Shaping a nanobody against the flagellar protein FliT

A phenylalanine sits in a loop of FliT, just ahead of a helix, offering a large aromatic ring among small and polar neighbours. FliT, here from Alphaproteobacteria, is the target, and the binder is a 121-residue nanobody with three variable loops, CDR1, CDR2 and CDR3. Every structure and outcome below is a model prediction, and experiments might tell a different story.

Target sequence: METILHYIQELQRMADDLAGGVSDVTRYEEECESFFARLEEIVGDNFPAQASFLEARLTGARANMAYLLRQQGDMERHQSLVKRGLDGIYQSLKNPPLQVEADDGEGDYTY

Starting nanobody: QVQLVESGGRLVQTGGSLRLSCAASGDTFGIDFMGWFRQAPGKEREFVAAIYVDDGNTYYADSVAGRFTISRDNAKNTVALQMNSLKPEDTAIYYCAADLLIPDGGYKYYWGQGTQVTVSS

Backbone model:
Amino acid sequence: METILHYIQELQRMADDLAGGVSDVTRYEEECESFFARLEEIVGDNFPAQASFLEARLTGARANMAYLLRQQGDMERHQSLVKRGLDGIYQSLKNPPLQVEADDGEGDYTY
Amino acid sequence: QVQLVESGGRLVQTGGSLRLSCAASGDTFGIDFMGWFRQAPGKEREFVAAIYVDDGNTYYADSVAGRFTISRDNAKNTVALQMNSLKPEDTAIYYCAADLLIPDGGYKYYWGQGTQVTVSS
């Protein structure tokens, strides 16, 4: 959990930096890719029951970070979307379901 | 409780198009995103597309980007998946899914029963 929080916080800091403008985008490209790849691995290895939803949120965060990395317009919107997506991942892992929730009687898909 | 009902799955030819629909009912307040997942025979369920409720932003798996479009009708709590340029590898059971933010910051996850999409070569 602490390692996941560290990666989330670093990615959020990089989104803030990128939104404010940076001189070395290439370094951010490498660090963002490394942190997203590692976070995806940790989520898949440790939370397999939630992996599908968490991968969806990671895909969204990665896409919005790519907009920031292009240093093009609409930086504030994409900054916010990266940070919200990563917050959602952290909240989902911090507060895992205490009991099973089923939809349409199909059985349990959640933890 | 939230209930999700998918519709629109059928057999289509390679290169064809298909539109899936999902209606959410019940206590839908608090839904954070709605989306589509799919499961092909012998494979794990994988993410396809999602739309965030608050801002309408959409996200796609790399395998479908540029071919599929997700949209939402907020007034009806309905999401649709427009699938174009279908390929045999798109053959799967497609599940509508939603998550709800609970007061303590976690999520509850809901799944529909699934709708079969078959793309013939």

Residues are numbered sequentially along each chain, without an antibody numbering scheme. Mutations are always in the nanobody. Each candidate is made from, and compared with, the best design so far, called the reference. The first reference is the starting nanobody, which has no reliably predicted position on FliT.

1. D32Y replaces an acidic CDR1 residue with an aromatic one. With no dependable pose, D32 has no known partners. The mutation is predicted to be deleterious. The candidate has no settled position either, so contacts cannot explain the result.

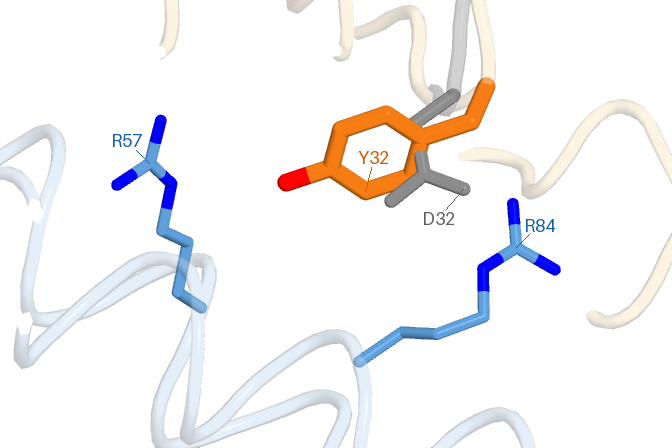
D32Y near target R57 and R84, with the old side chain in gray, the new one in orange and target residues in blue, as in all close-ups. Throughout, dashed lines are the polar contacts of just the one model drawn; the text goes by what most predictions agree on, which may be fewer bonds.

2. A97M lengthens a small side chain at the base of CDR3, where no contacts can yet be assigned. The modelled interface deteriorates, and the binding mode stays uncertain. This position usually has little room in a nanobody, so crowding is one possible cause.

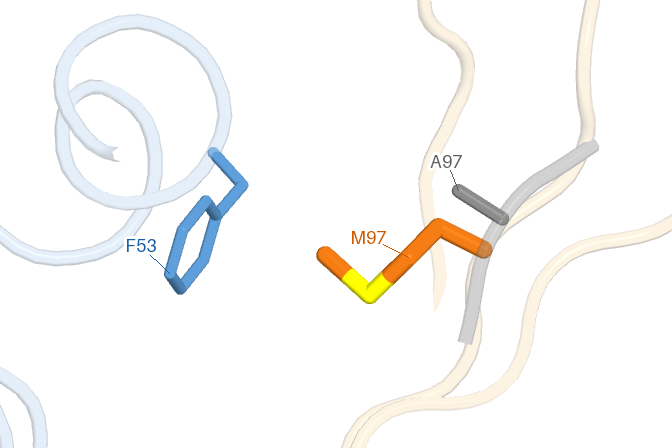
A97M beside target F53.

3. G105S gives a CDR3 glycine, also without known partners, a small polar side chain. The predicted effect is neutral. The nanobody still finds no definite place on FliT, and the reference stays as it is.

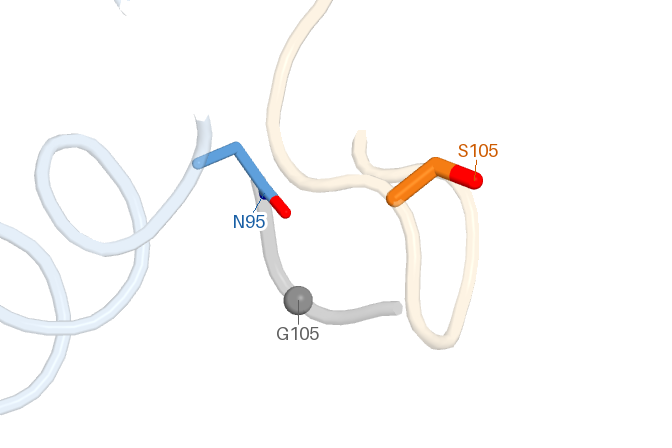
G105S with target N95.

4. Y109W enlarges an aromatic residue in CDR3 whose contacts are so far undefined. This is predicted to be deleterious. The bigger ring brings no trustworthy pose, leaving no structural account of the decline.

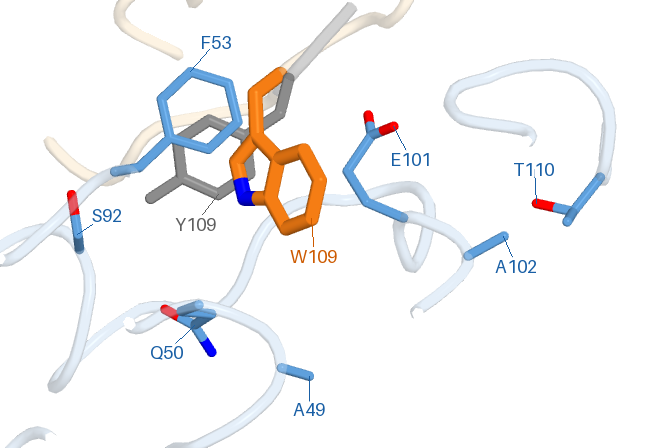
Y109W among target residues including Q50, F53, S92 and E101.

5. D99G/G106L removes a charge from one CDR3 position and adds a hydrophobic side chain at another. Neither original residue has an identifiable partner. Together the mutations make the modelled interface deteriorate. Placement remains unresolved, and their separate effects cannot be told apart.

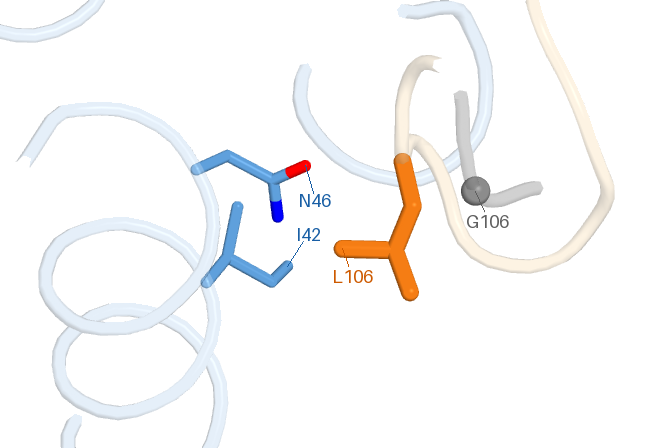
The G106L half of the pair, with target I42 and N46.

6. D55R/Y109W combines a charge reversal in CDR2 with the tryptophan from candidate 4, again at positions with no established contacts. The pair is predicted to be deleterious and yields no reliable pose. Because Y109W is unfavorable alone, this says little about D55R.

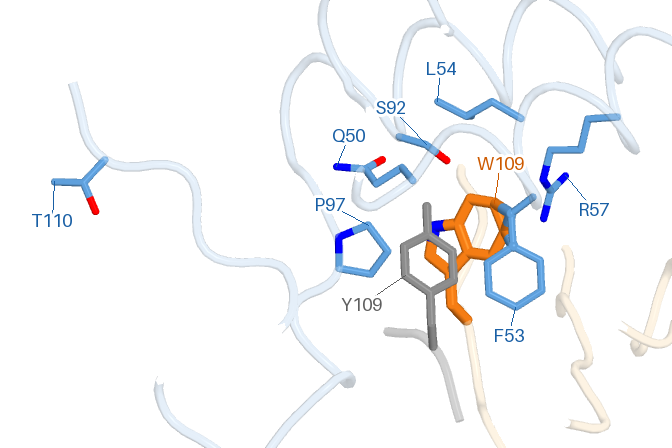
Y109W from this pair, near target Q50, F53, R57 and P97.

7. Y59M exchanges a CDR2 tyrosine, with no assignable contacts, for a flexible methionine. The modelled interface improves, and a credible pose appears. M59 lies against target G60, in a helix. Glycine leaves a shallow hollow on a helix surface, and a pliable nonpolar chain may settle there more easily than a rigid ring. Y59M is carried forward.

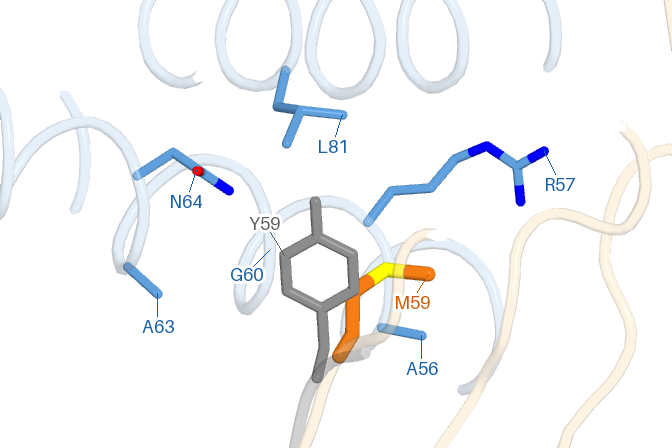
Y59M with target A56, R57, G60 and N64 among its surroundings.

8. Y109F removes the hydroxyl from a tyrosine that, in the new reference, rests against target Q50, F53 and P97. The mutation is predicted to be strongly deleterious. The pose becomes uncertain again. No hydrogen bond from that hydroxyl is evident, so the contacts do not explain so large a loss.

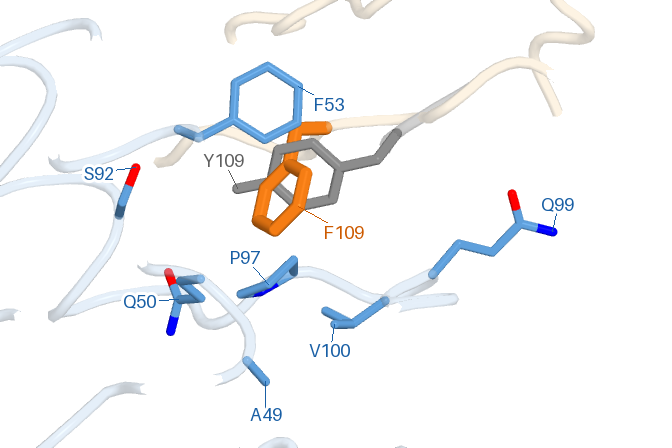
Y109F surrounded by target residues including Q50, F53 and P97.

9. K108V puts a short, branched hydrophobic residue in place of a CDR3 lysine that has no consistent contact with FliT. The modelled interface improves greatly. V108 packs against target L98, in a strand, and valine's preference for extended backbone may help CDR3 line up beside it. Distant contacts shift too. Binder R45 gains a salt bridge to target E101, binder D55 moves its salt bridge from target R84 to R77, and binder N57 switches its hydrogen bond from target R77 to N64. This candidate becomes the reference.

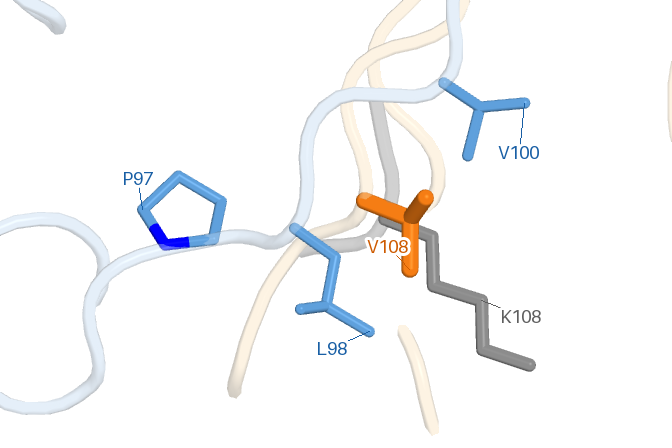
K108V alongside target P97, L98 and V100.

10. Y109F is tried on this background, where Y109 contacts target F53, P97 and Q99 and makes backbone hydrogen bonds with L98 and V100. The predicted effect is strongly deleterious. No dependable pose survives. Phenylalanine could make the same backbone bonds, so the cause is not apparent from the contacts.

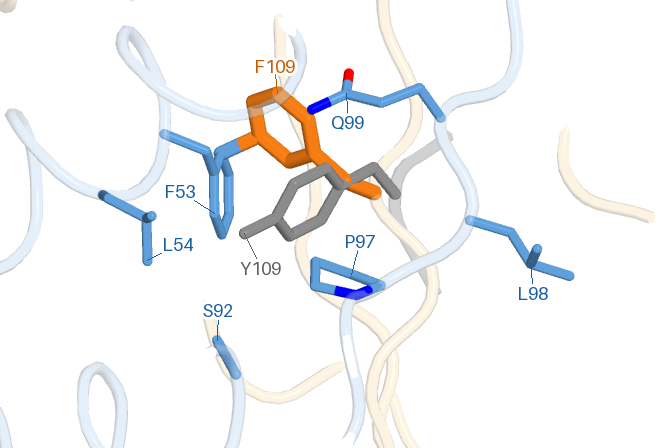
Y109F with target F53, P97, L98 and Q99 nearby.

11. G105N adds an amide side chain to a CDR3 glycine that only grazes target Q91. The modelled interface deteriorates. N105 merely brushes target N95, while the R45, D55 and N57 bonds gained in candidate 9 disappear and binder D55 returns to target R84. Asparagine may nudge the loop and shift the whole nanobody, although serine was neutral here before any pose had formed.

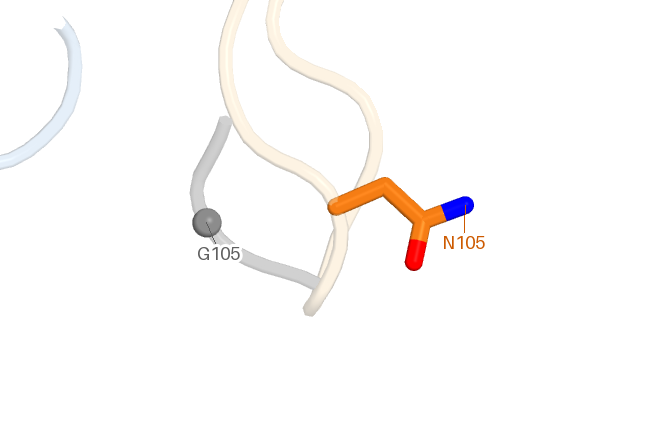
G105N, with no target residue close enough to be drawn.

12. F33L/G106Y trims a CDR1 ring that lies against target F53 and R57, and adds a ring at a CDR3 glycine that scarcely reaches target N95. The combination is predicted to be beneficial. L33 keeps the R57 contact and Y106 packs against N95. Binder G105 gains a backbone hydrogen bond to N95, and binder Y107 now meets target Q91 and P97. CDR3 appears more fully seated, though neither mutation can be credited alone. Both are kept.

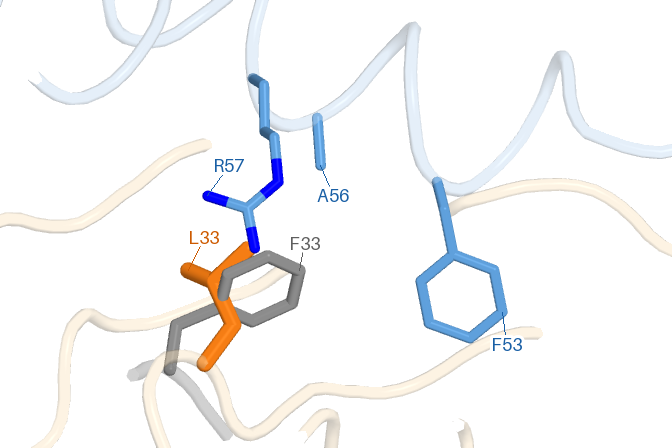
The F33L half of the pair, beside target F53, A56 and R57.

13. Y109F is now made in the reference carrying L33 and Y106. Y109 still touches target F53, P97 and Q99, with backbone bonds to L98 and V100. This time the modelled interface improves. F109 keeps those backbone bonds and lies against target A51, S52 and F53. Binder F37, A97 and V108 lose their packing with target S52, F53 and L98, respectively. Perhaps the better seated CDR3 lets the ring shift without unsettling the complex. The mutation is carried forward, and its history shows how much an outcome can depend on background.

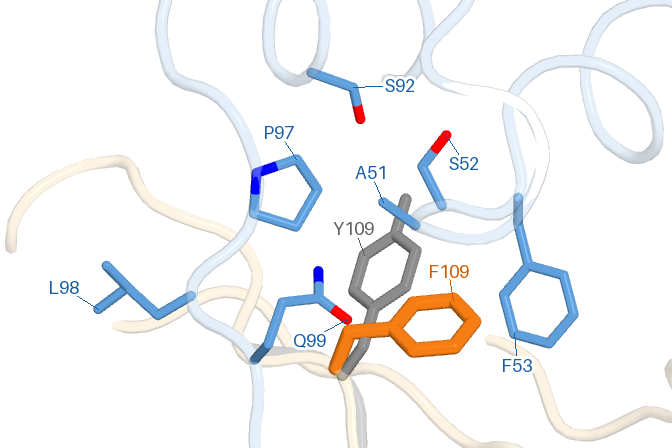
Y109F with target A51, S52, F53 and the stretch from P97 to Q99.

14. L33P/D55R alters two contacting residues. L33 touches target F53 and R57 in the current reference, while D55 forms a salt bridge with target R77 and leans on L81. The pair is predicted to be highly deleterious, and the nanobody can no longer be placed reliably. Arginine at 55 would face a like charge, and proline could distort CDR1. Either or both may be responsible.

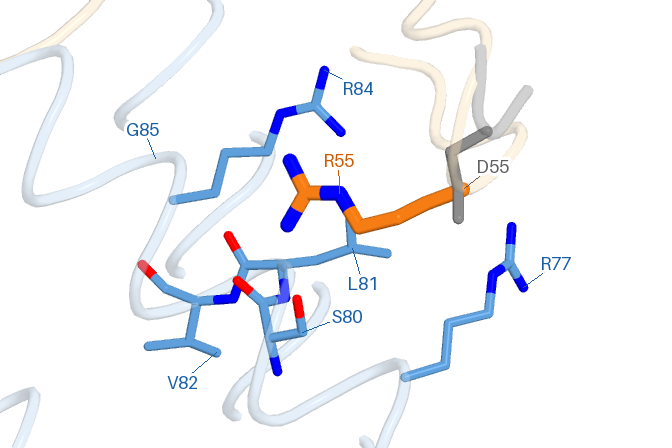
The D55R half of the pair, near target R77, L81 and R84.

15. M34Y introduces a ring at a CDR1 methionine that makes only glancing contact with target F53. The modelled interface deteriorates sharply. Y34 hardly reaches F53 either. Binder F37, V108 and F109 pick up packing contacts, but binder N57 loses its hydrogen bond to target N64. Position 34 normally points into the nanobody's core, so tyrosine may disturb the support beneath the loops.

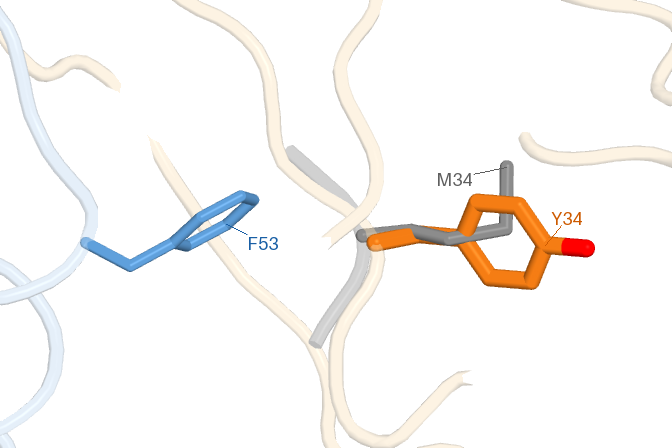
M34Y with target F53.

16. L101Y swaps a CDR3 leucine that has no lasting target contact for tyrosine. The change is predicted to be neutral. Y101 finds no regular partner, and binder Y107 loses its contact with target G88. The position probably lies outside the working interface, and the reference keeps leucine.

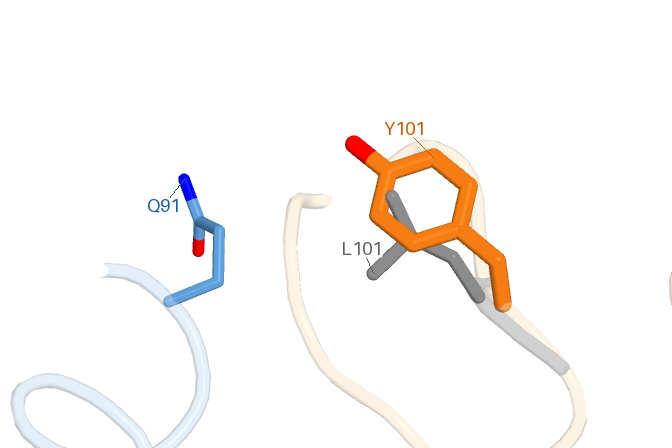
L101Y with target Q91.

17. L33Y places an aromatic ring where leucine sits against target F53 and R57. In the prediction this is severely deleterious, and the pose is no longer reliable. Earlier references held a pose with phenylalanine here, so ring size alone is an incomplete explanation. The hydroxyl may be hard to bury, or later mutations may have left less room.

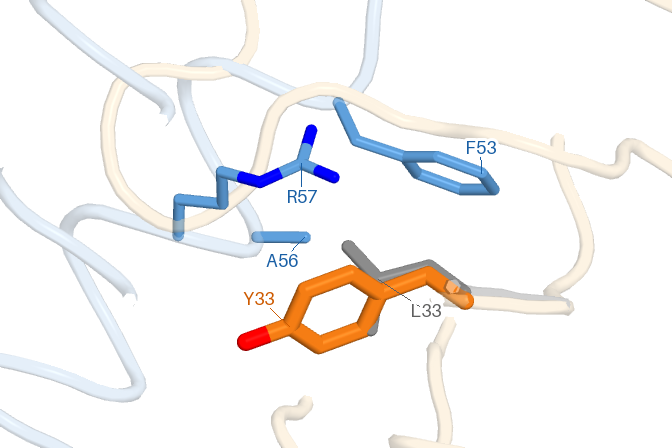
L33Y next to target F53, A56 and R57.

18. D54T removes the charge from a CDR2 aspartate that forms a salt bridge with target R84. The modelled interface deteriorates. T54 still hydrogen bonds to R84, and binder F37 gains a contact with target Q50. An uncharged hydroxyl is probably a poorer partner for this arginine than a carboxylate.

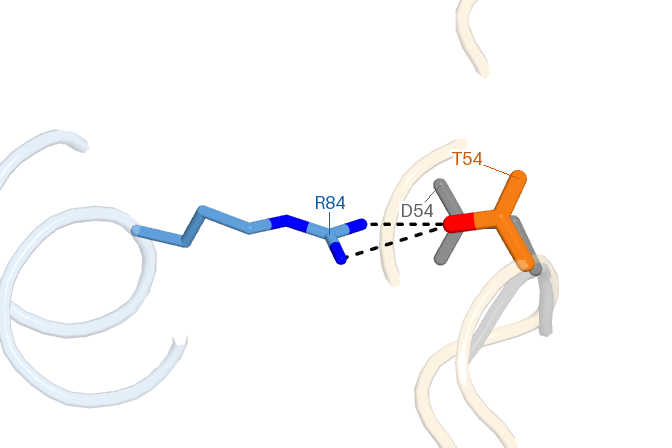
D54T facing target R84.

19. V108M/F109M puts methionine at two adjacent CDR3 positions. V108 only skims target L98 and V100, while F109 contacts target A51, S52 and F53 and bonds to the backbone of L98 and V100. The predicted result is neutral. M108 packs against L98, and M109 meets S52, F53, P97 and Q99 with the backbone bonds intact. Binder R45 and A97 gain contacts, but G105 loses its hydrogen bond to target N95. The gains and losses may cancel, and the reference is unchanged.

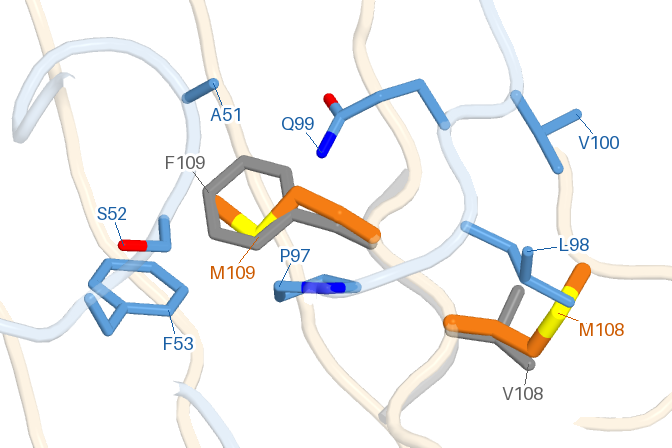
V108M/F109M with target A51 to F53 and P97 to V100.

The best design overall is candidate 13, which carries F33L/Y59M/G106Y/K108V/Y109F. Its modelled interface is confidently placed and greatly improved over the start.

Final nanobody: QVQLVESGGRLVQTGGSLRLSCAASGDTFGIDLMGWFRQAPGKEREFVAAIYVDDGNTMYADSVAGRFTISRDNAKNTVALQMNSLKPEDTAIYYCAADLLIPDGYYVFYWGQGTQVTVSS

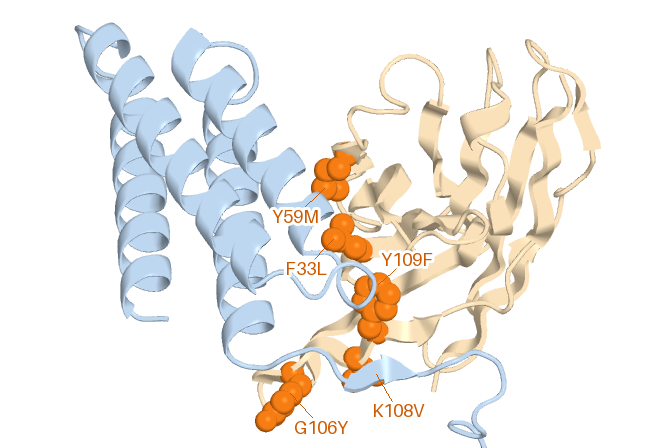
The whole final complex, with FliT in pale blue, the nanobody in pale orange and side chains that differ from the start as orange spheres.

What does FliT want from a binder? The predictions favor a nonpolar cradle for target F53, supplied largely by binder L33, F37, A50 and F109. They also favor an extended segment that pairs with the target strand. Binder Y107, F109 and W111 make backbone hydrogen bonds to target L98 and V100, while Y106 covers target N95 and L98. Valine is preferred to lysine at 108, and methionines at 108 and 109 are tolerated together. Phenylalanine at 109 is favored only once L33 and Y106 are present.

On the helices, the predictions favor acidic partners for the arginines. Binder D32 and D99 pair with target R57, D32 and D54 with R84, and D55 with R77, with the clearest evidence coming from position 54. Binder M59 offers a flexible nonpolar chain to target A56 and G60, and binder N57 hydrogen bonds to target N64.

The changes to avoid, by these predictions, are tyrosine at 33 or 34, asparagine at 105, loss of the charge at 54, and proline at 33 combined with arginine at 55. Extra contacts alone do not guarantee a better design, and any mutation is best judged in the background where it will be used.